Scientist: This site on a MADF domain-containing protein from Neoptera is rich in lysine and arginine, with tyrosines and aliphatic side chains alongside. How does a minibinder suit a surface that is both charged and greasy?

The target sequence is: MEWDQEICMQLINEYRNREVLWNPRDSAYYNKVKKEDAWKELSEKIGKNSEEVKKKIESLKGSYRREKARVKTSIGTGKGRREIYKSKWFAYETLQFLEDKDEPRKTLSVSTLIERNRKLG

The starting binder is: SERERRIIELKGQIAALQRMLAETEEKIEGTGSDATDAPLDATYVSLEKQLEAVESQLGDVLQ

Co-folded model of the target and the binder:
Amino acid sequence: MEWDQEICMQLINEYRNREVLWNPRDSAYYNKVKKEDAWKELSEKIGKNSEEVKKKIESLKGSYRREKARVKTSIGTGKGRREIYKSKWFAYETLQFLEDKDEPRKTLSVSTLIERNRKLG
Amino acid sequence: SERERRIIELKGQIAALQRMLAETEEKIEGTGSDATDAPLDATYVSLEKQLEAVESQLGDVLQ
Repeated sequence: MEWDQEICMQLINEYRNREVLWNPRDSAYYNKVKKEDAWKELSEKIGKNSEEVKKKIESLKGSYRREKARVKTSIGTGKGRREIYKSKWFAYETLQFLEDKDEPRKTLSVSTLIERNRKLG
Repeated sequence: SERERRIIELKGQIAALQRMLAETEEKIEGTGSDATDAPLDATYVSLEKQLEAVESQLGDVLQ
């Protein structure tokens, strides 16, 4: 079972496209049947079982939280031209859509990324 | 009604779990730990699973 960078990026894009899985504002978010159907469709697309996919998404979200924390800490030191940590982790930008579930951020680029991903599909 | 009370209870549980998740994430961010913080990550994942379970119960009641 292999989770190379390309398959991880595919997973993130397919997860993002299925808002029922992560967005409490989605109309089907509390619908168990539609949520499980979305997990099954995602798992089929990736070619791995649902348990593996869920665990990998948990792992990616954990890595994202840690990278976000490193970035945030580097900003909060108060010394103007401080060495701001810039994540070189391949998934950091792609996972920024997760900030949208809580409140609007400066994430207009998320809409652009969604449209570009649809064209690449 | 009983259904309305259960919805309110489940929403209260969701709000509490969301607060715990936010507090846990703040601890992760505030420590600035370079090492992976396995206990805090495990706590976060456990709370997420609890939240998912309560959200599933709410979905059952809303059906």

Colleague: We can compare variants of its two helices. Every structure and outcome here is computed, so all we say about binding is prediction, not measurement. Each round mutates the template, the best design so far, and only a favored variant replaces it.

Scientist: What does E25→L do in the binder's first helix?

Colleague: It is favored by the calculation and becomes the template. The glutamate's salt bridge with target K68 gives way to leucine packing against target R65, while binder E29 gains packing with K68. Arginine's hydrocarbon stem plausibly makes a good partner for leucine.

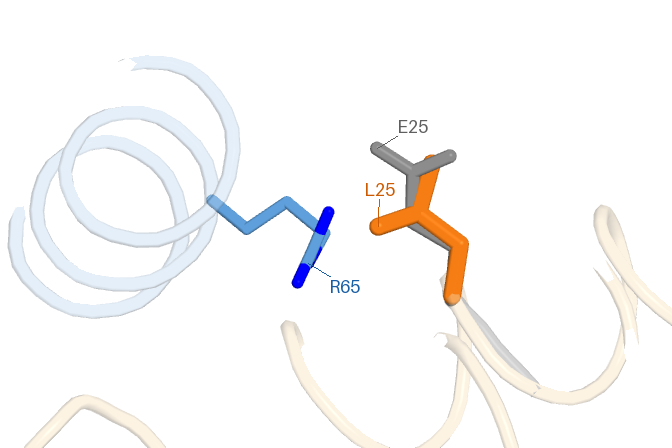
E25→L is shown beside target R65, with the old binder laid onto the new pose, the old side chain gray, the new one orange and the target blue. Here and below, any dashes link polar atoms that lie close in one sampled model; the description keeps to bonds found in a majority of the models.

Scientist: And I7→L with I14→Y, in the same helix?

Colleague: The calculation strongly disfavors the pair. Position 7 goes from grazing target I114 to resting against it and V110, while position 14 trades a marginal contact with target Y30 for packing on L108. These contacts don't explain the loss, and neither mutation can be singled out.

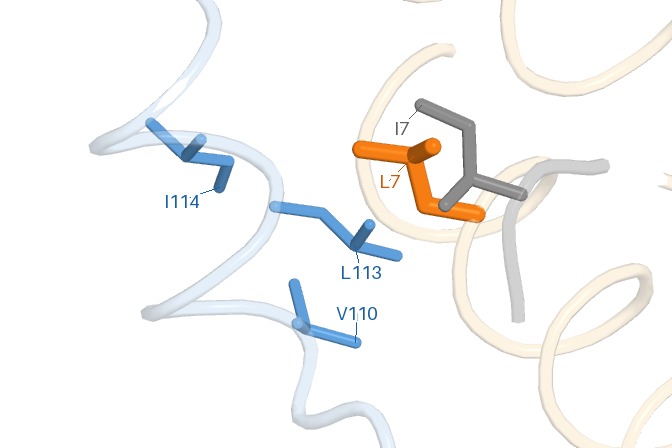
I7→L is shown with target V110, L113 and I114.

Scientist: What about L17→F with E29→Q, also in the first helix?

Colleague: That round is neutral, so the template stays. Neither side chain at 17 holds a lasting target contact. Glutamine at 29 still lies against target K72 but gives up the salt bridges to K68 and K72, while binder I8 gains contact with target V110.

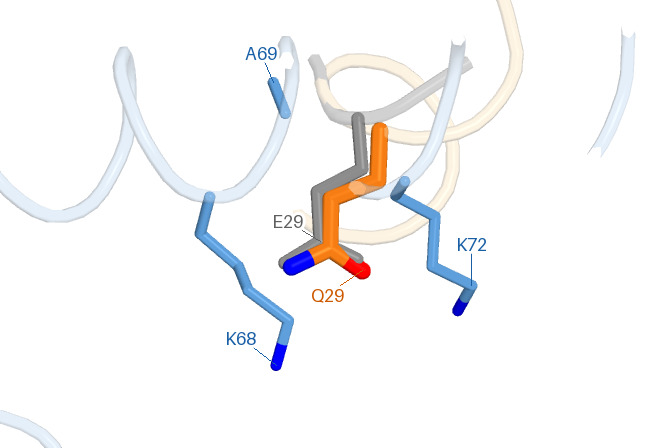
E29→Q is shown with target K68, A69 and K72.

Scientist: How does L62→Y fare, near the end of the second helix?

Colleague: The calculation has no real preference, and leucine stays. Leucine contacts target Y30 and L113, whereas tyrosine keeps only Y30. Contact between the rings may make up the difference.

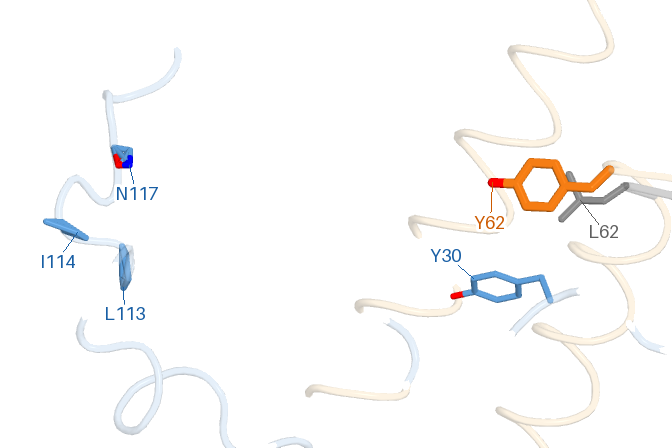
L62→Y appears with target Y30, L113, I114 and N117.

Scientist: What if E29→N is made alone?

Colleague: It comes out level and isn't kept. Asparagine loses the salt bridges, still meets target K72 and makes a backbone hydrogen bond to target T73. Binder T36 also picks up target R66. The charge at 29 therefore seems dispensable.

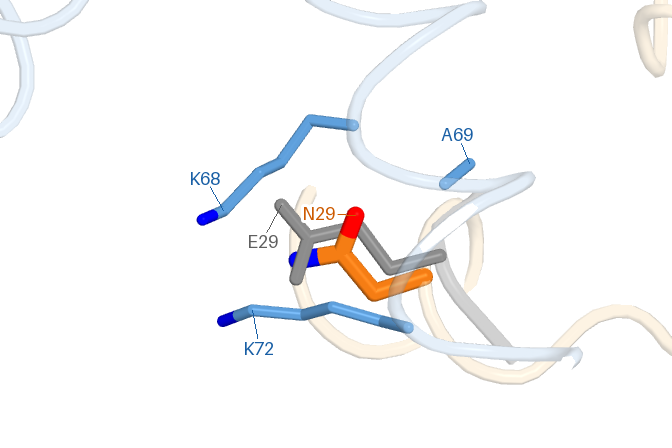
E29→N appears with target K68, A69 and K72.

Scientist: And next door, I28→P?

Colleague: It is strongly disfavored. Isoleucine only brushes target A69, yet with proline the binder cannot be placed reliably. Proline lacks the backbone hydrogen a helix uses, though losing the isoleucine may matter in itself.

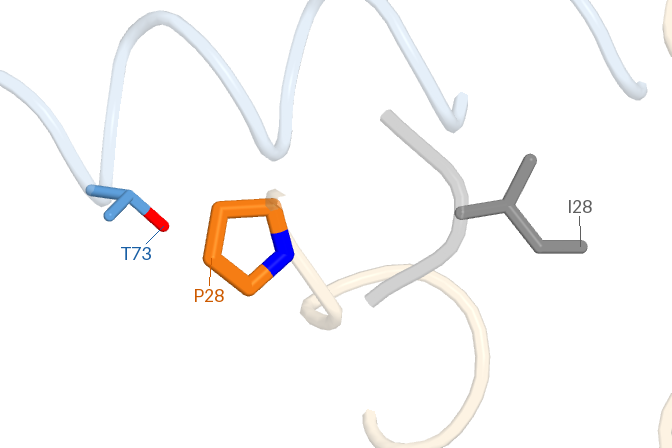
I28→P is shown near target T73, with the old binder laid onto the new pose.

Scientist: What happens with V45→D and D60→W in the second helix?

Colleague: Together they are heavily disfavored, and the pose becomes uncertain. In the template, V45 skims target R65 and D60 forms a salt bridge with target K32. Losing that bridge could hurt, as could putting aspartate, a poor helix former, at 45.

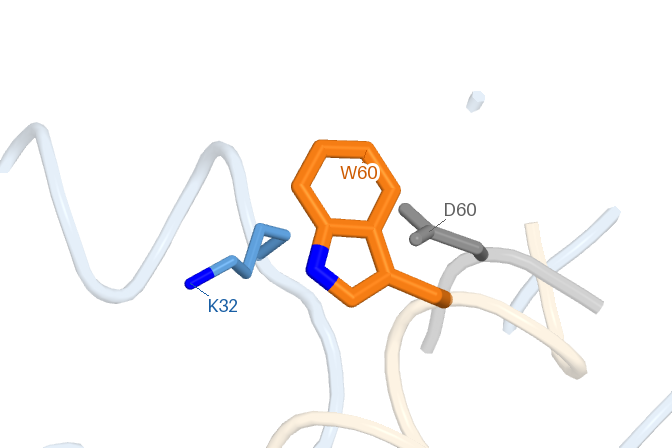
D60→W is shown with target K32.

Scientist: How about G59→D?

Colleague: The calculation disfavors it by a wide margin. The glycine sits at the edge of target Y30, and aspartate leaves no dependable pose. Perhaps there is little room there for a side chain, especially a charged one.

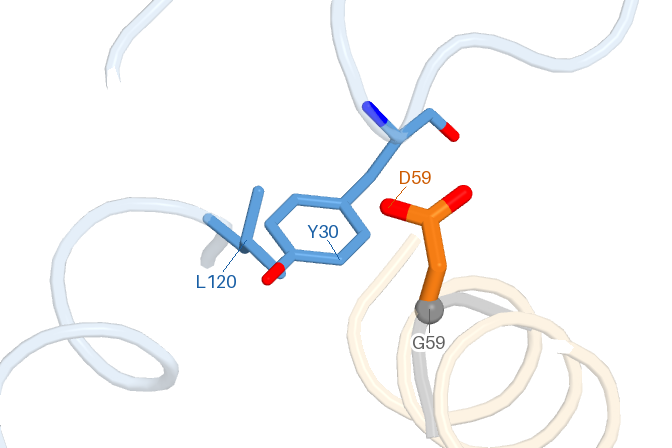
G59→D is shown with target Y30 and L120, with the old binder laid onto the new pose.

Scientist: Back in the first helix, what does I28→E do?

Colleague: It is strongly disfavored, with no trustworthy placement. Glutamate suits helices, so proline's backbone effect can't account for both results here. Since isoleucine hardly reaches target A69, I infer that it supports the binder's own fold.

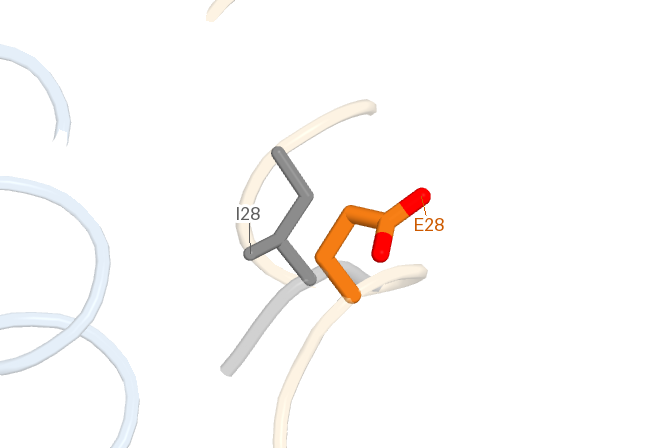
I28→E is shown with the old binder laid onto the new pose and no target residue near enough to draw.

Scientist: And Y44→H, midway along the second helix?

Colleague: This is sharply disfavored by the calculation. Tyrosine lies against target R65, whereas histidine leaves the arrangement unresolved. A broad, electron-rich ring suits arginine, and the smaller imidazole is probably a poor substitute.

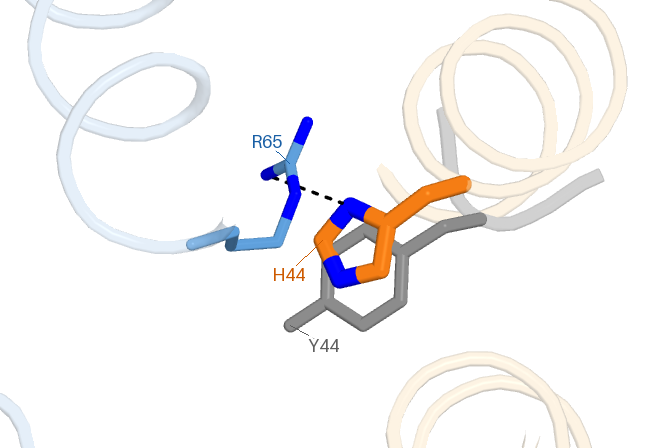
Y44→H appears beside target R65.

Scientist: What does R3→E do at the binder's N-terminal end?

Colleague: It makes little difference, so arginine stays. Arginine has no consistent target contact in this template, and glutamate only grazes target I114. Charge at this position appears to count for little.

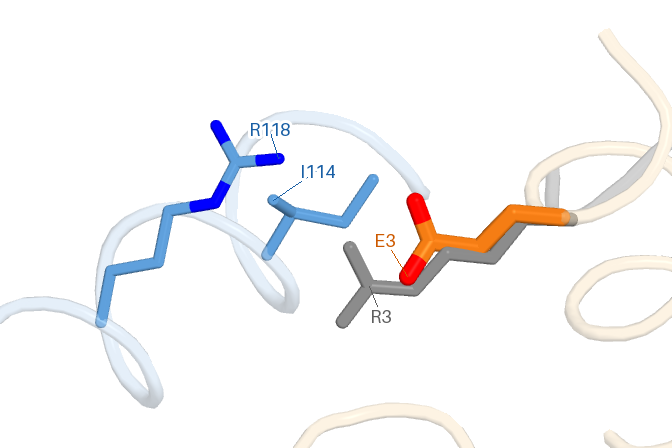
R3→E appears with target I114 and R118.

Scientist: What about K11→Q with Q18→R, along the first helix?

Colleague: The calculation favors the pair, and both enter the template. Neither old residue engages the target steadily. Now Q11 hydrogen-bonds to the backbone of target L108 and leans on L113, while R18 meets target P24 and hydrogen-bonds to Y30. Binder I8 also gains target V110. Loops often leave polar groups available, which may explain the gain, but the credit can't be divided.

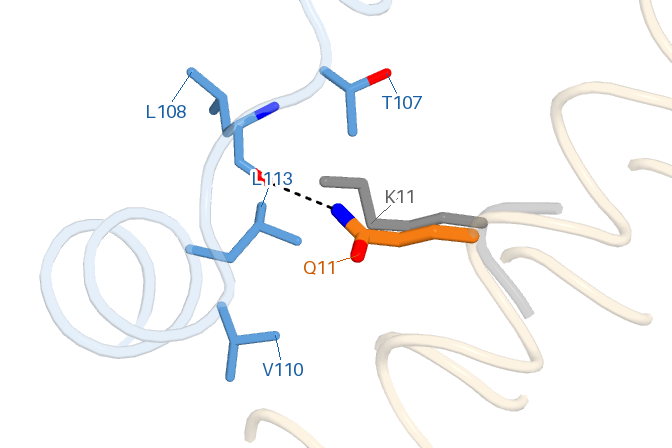
K11→Q is shown with target T107, L108, V110 and L113.

Scientist: And R3→M with D60→P, at opposite ends of the chain?

Colleague: That combination is strongly disfavored. Position 3 loses the packing it now has on target I114, and position 60 loses its salt bridge with target K32. Binder I7, I8 and Q11 also lose contacts. Proline may distort the second helix, although its effect isn't isolated.

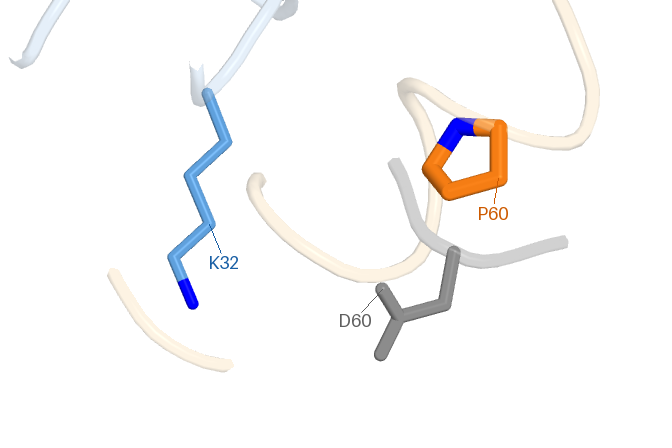
D60→P is shown with target K32.

Scientist: How do Q11→A and R18→Q fare together?

Colleague: They are disfavored. The hydrogen bonds to target L108 and Y30 vanish, leaving faint contacts with V110 and T107. The pose shifts, bringing binder R3 and I7 to target N117 as binder E4 and I7 leave target V110. This supports keeping Q11 and R18, without showing which matters more.

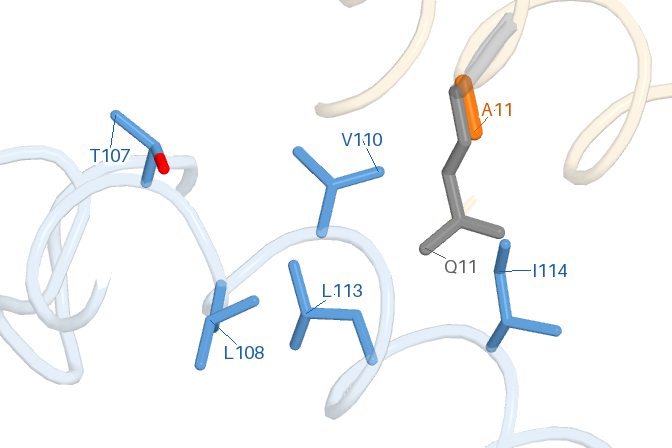
Q11→A is shown with target T107, L108, V110, L113 and I114.

Scientist: What does K49→H do in the second helix?

Colleague: It is neither favored nor disfavored, and lysine remains. Histidine hydrogen-bonds to target E58 where lysine has no regular partner, and binder E52 no longer sits close to that acid. These apparent gains bring no clear benefit.

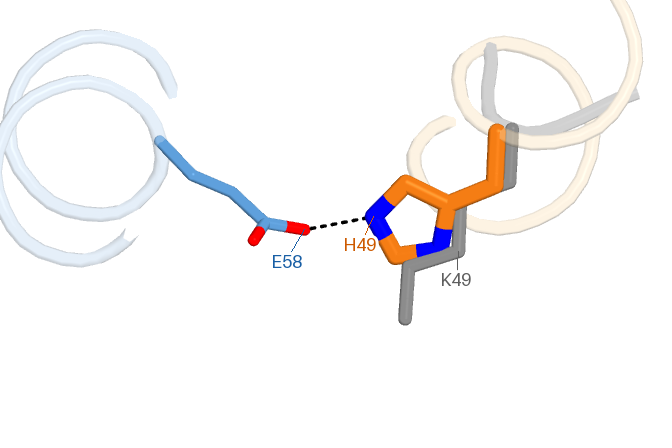
K49→H appears beside target E58.

Scientist: And D37→F, earlier in that helix?

Colleague: This mutation is favored by the calculation and joins the template. Aspartate has no stable target contact, but phenylalanine settles against target R65 and R66, and binder D34 gains a salt bridge with target R70. The ring probably benefits from the arginines' stems and flat charged ends.

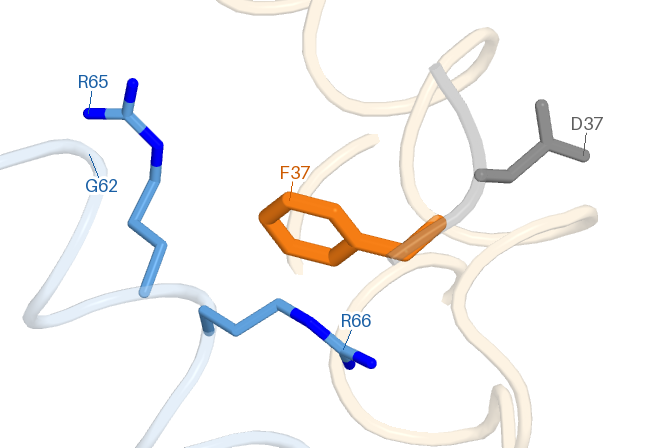
D37→F appears with target G62, R65 and R66.

Scientist: What about E48→D, further along?

Colleague: The result is essentially unchanged, so glutamate stays. The shorter acid loses the salt bridge with target K61 and remains near the like charge of target E58. That bridge seems to contribute little.

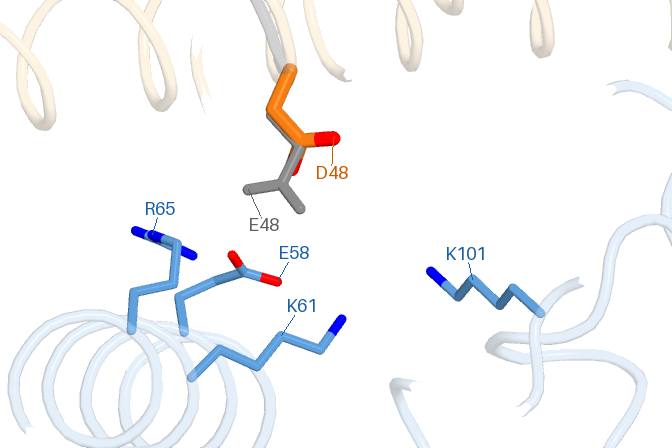
E48→D appears with target E58, K61, R65 and K101.

Scientist: Which design comes out best overall?

Colleague: The template carrying K11→Q, Q18→R, E25→L and D37→F. The calculation strongly favors it over the start, and its interface is predicted with confidence.

Its sequence is: SERERRIIELQGQIAALRRMLAETLEKIEGTGSDATFAPLDATYVSLEKQLEAVESQLGDVLQ

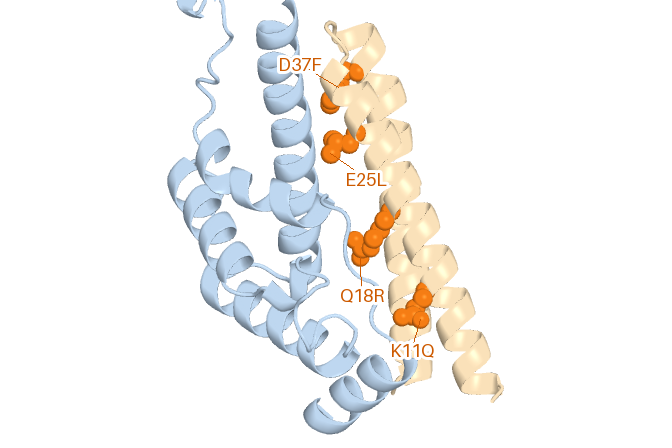
The whole final complex is shown with the target pale blue, the binder pale orange and the side chains that differ from the start as orange spheres.

Scientist: So what does this target want from a binder?

Colleague: The predictions favor hydrophobic and aromatic side chains around target R65 and R66, supplied by binder L25, F37 and Y44, with the acids D34 and D41 alongside. They also favor binder Q11 and R18 together, reaching the target's L108 backbone and P24. In the model, binder I7, I8, L58 and L62 cover the target's Y30, V110, L113 and I114, while binder D60 pairs with target K32, though D60 is never mutated alone.

The salt bridges from binder positions 29 and 48 look optional. The predictions argue against proline or glutamate at 28, histidine at 44 and aspartate at 59. Even on this positive surface, they favor packing against the arginines over simply adding acids.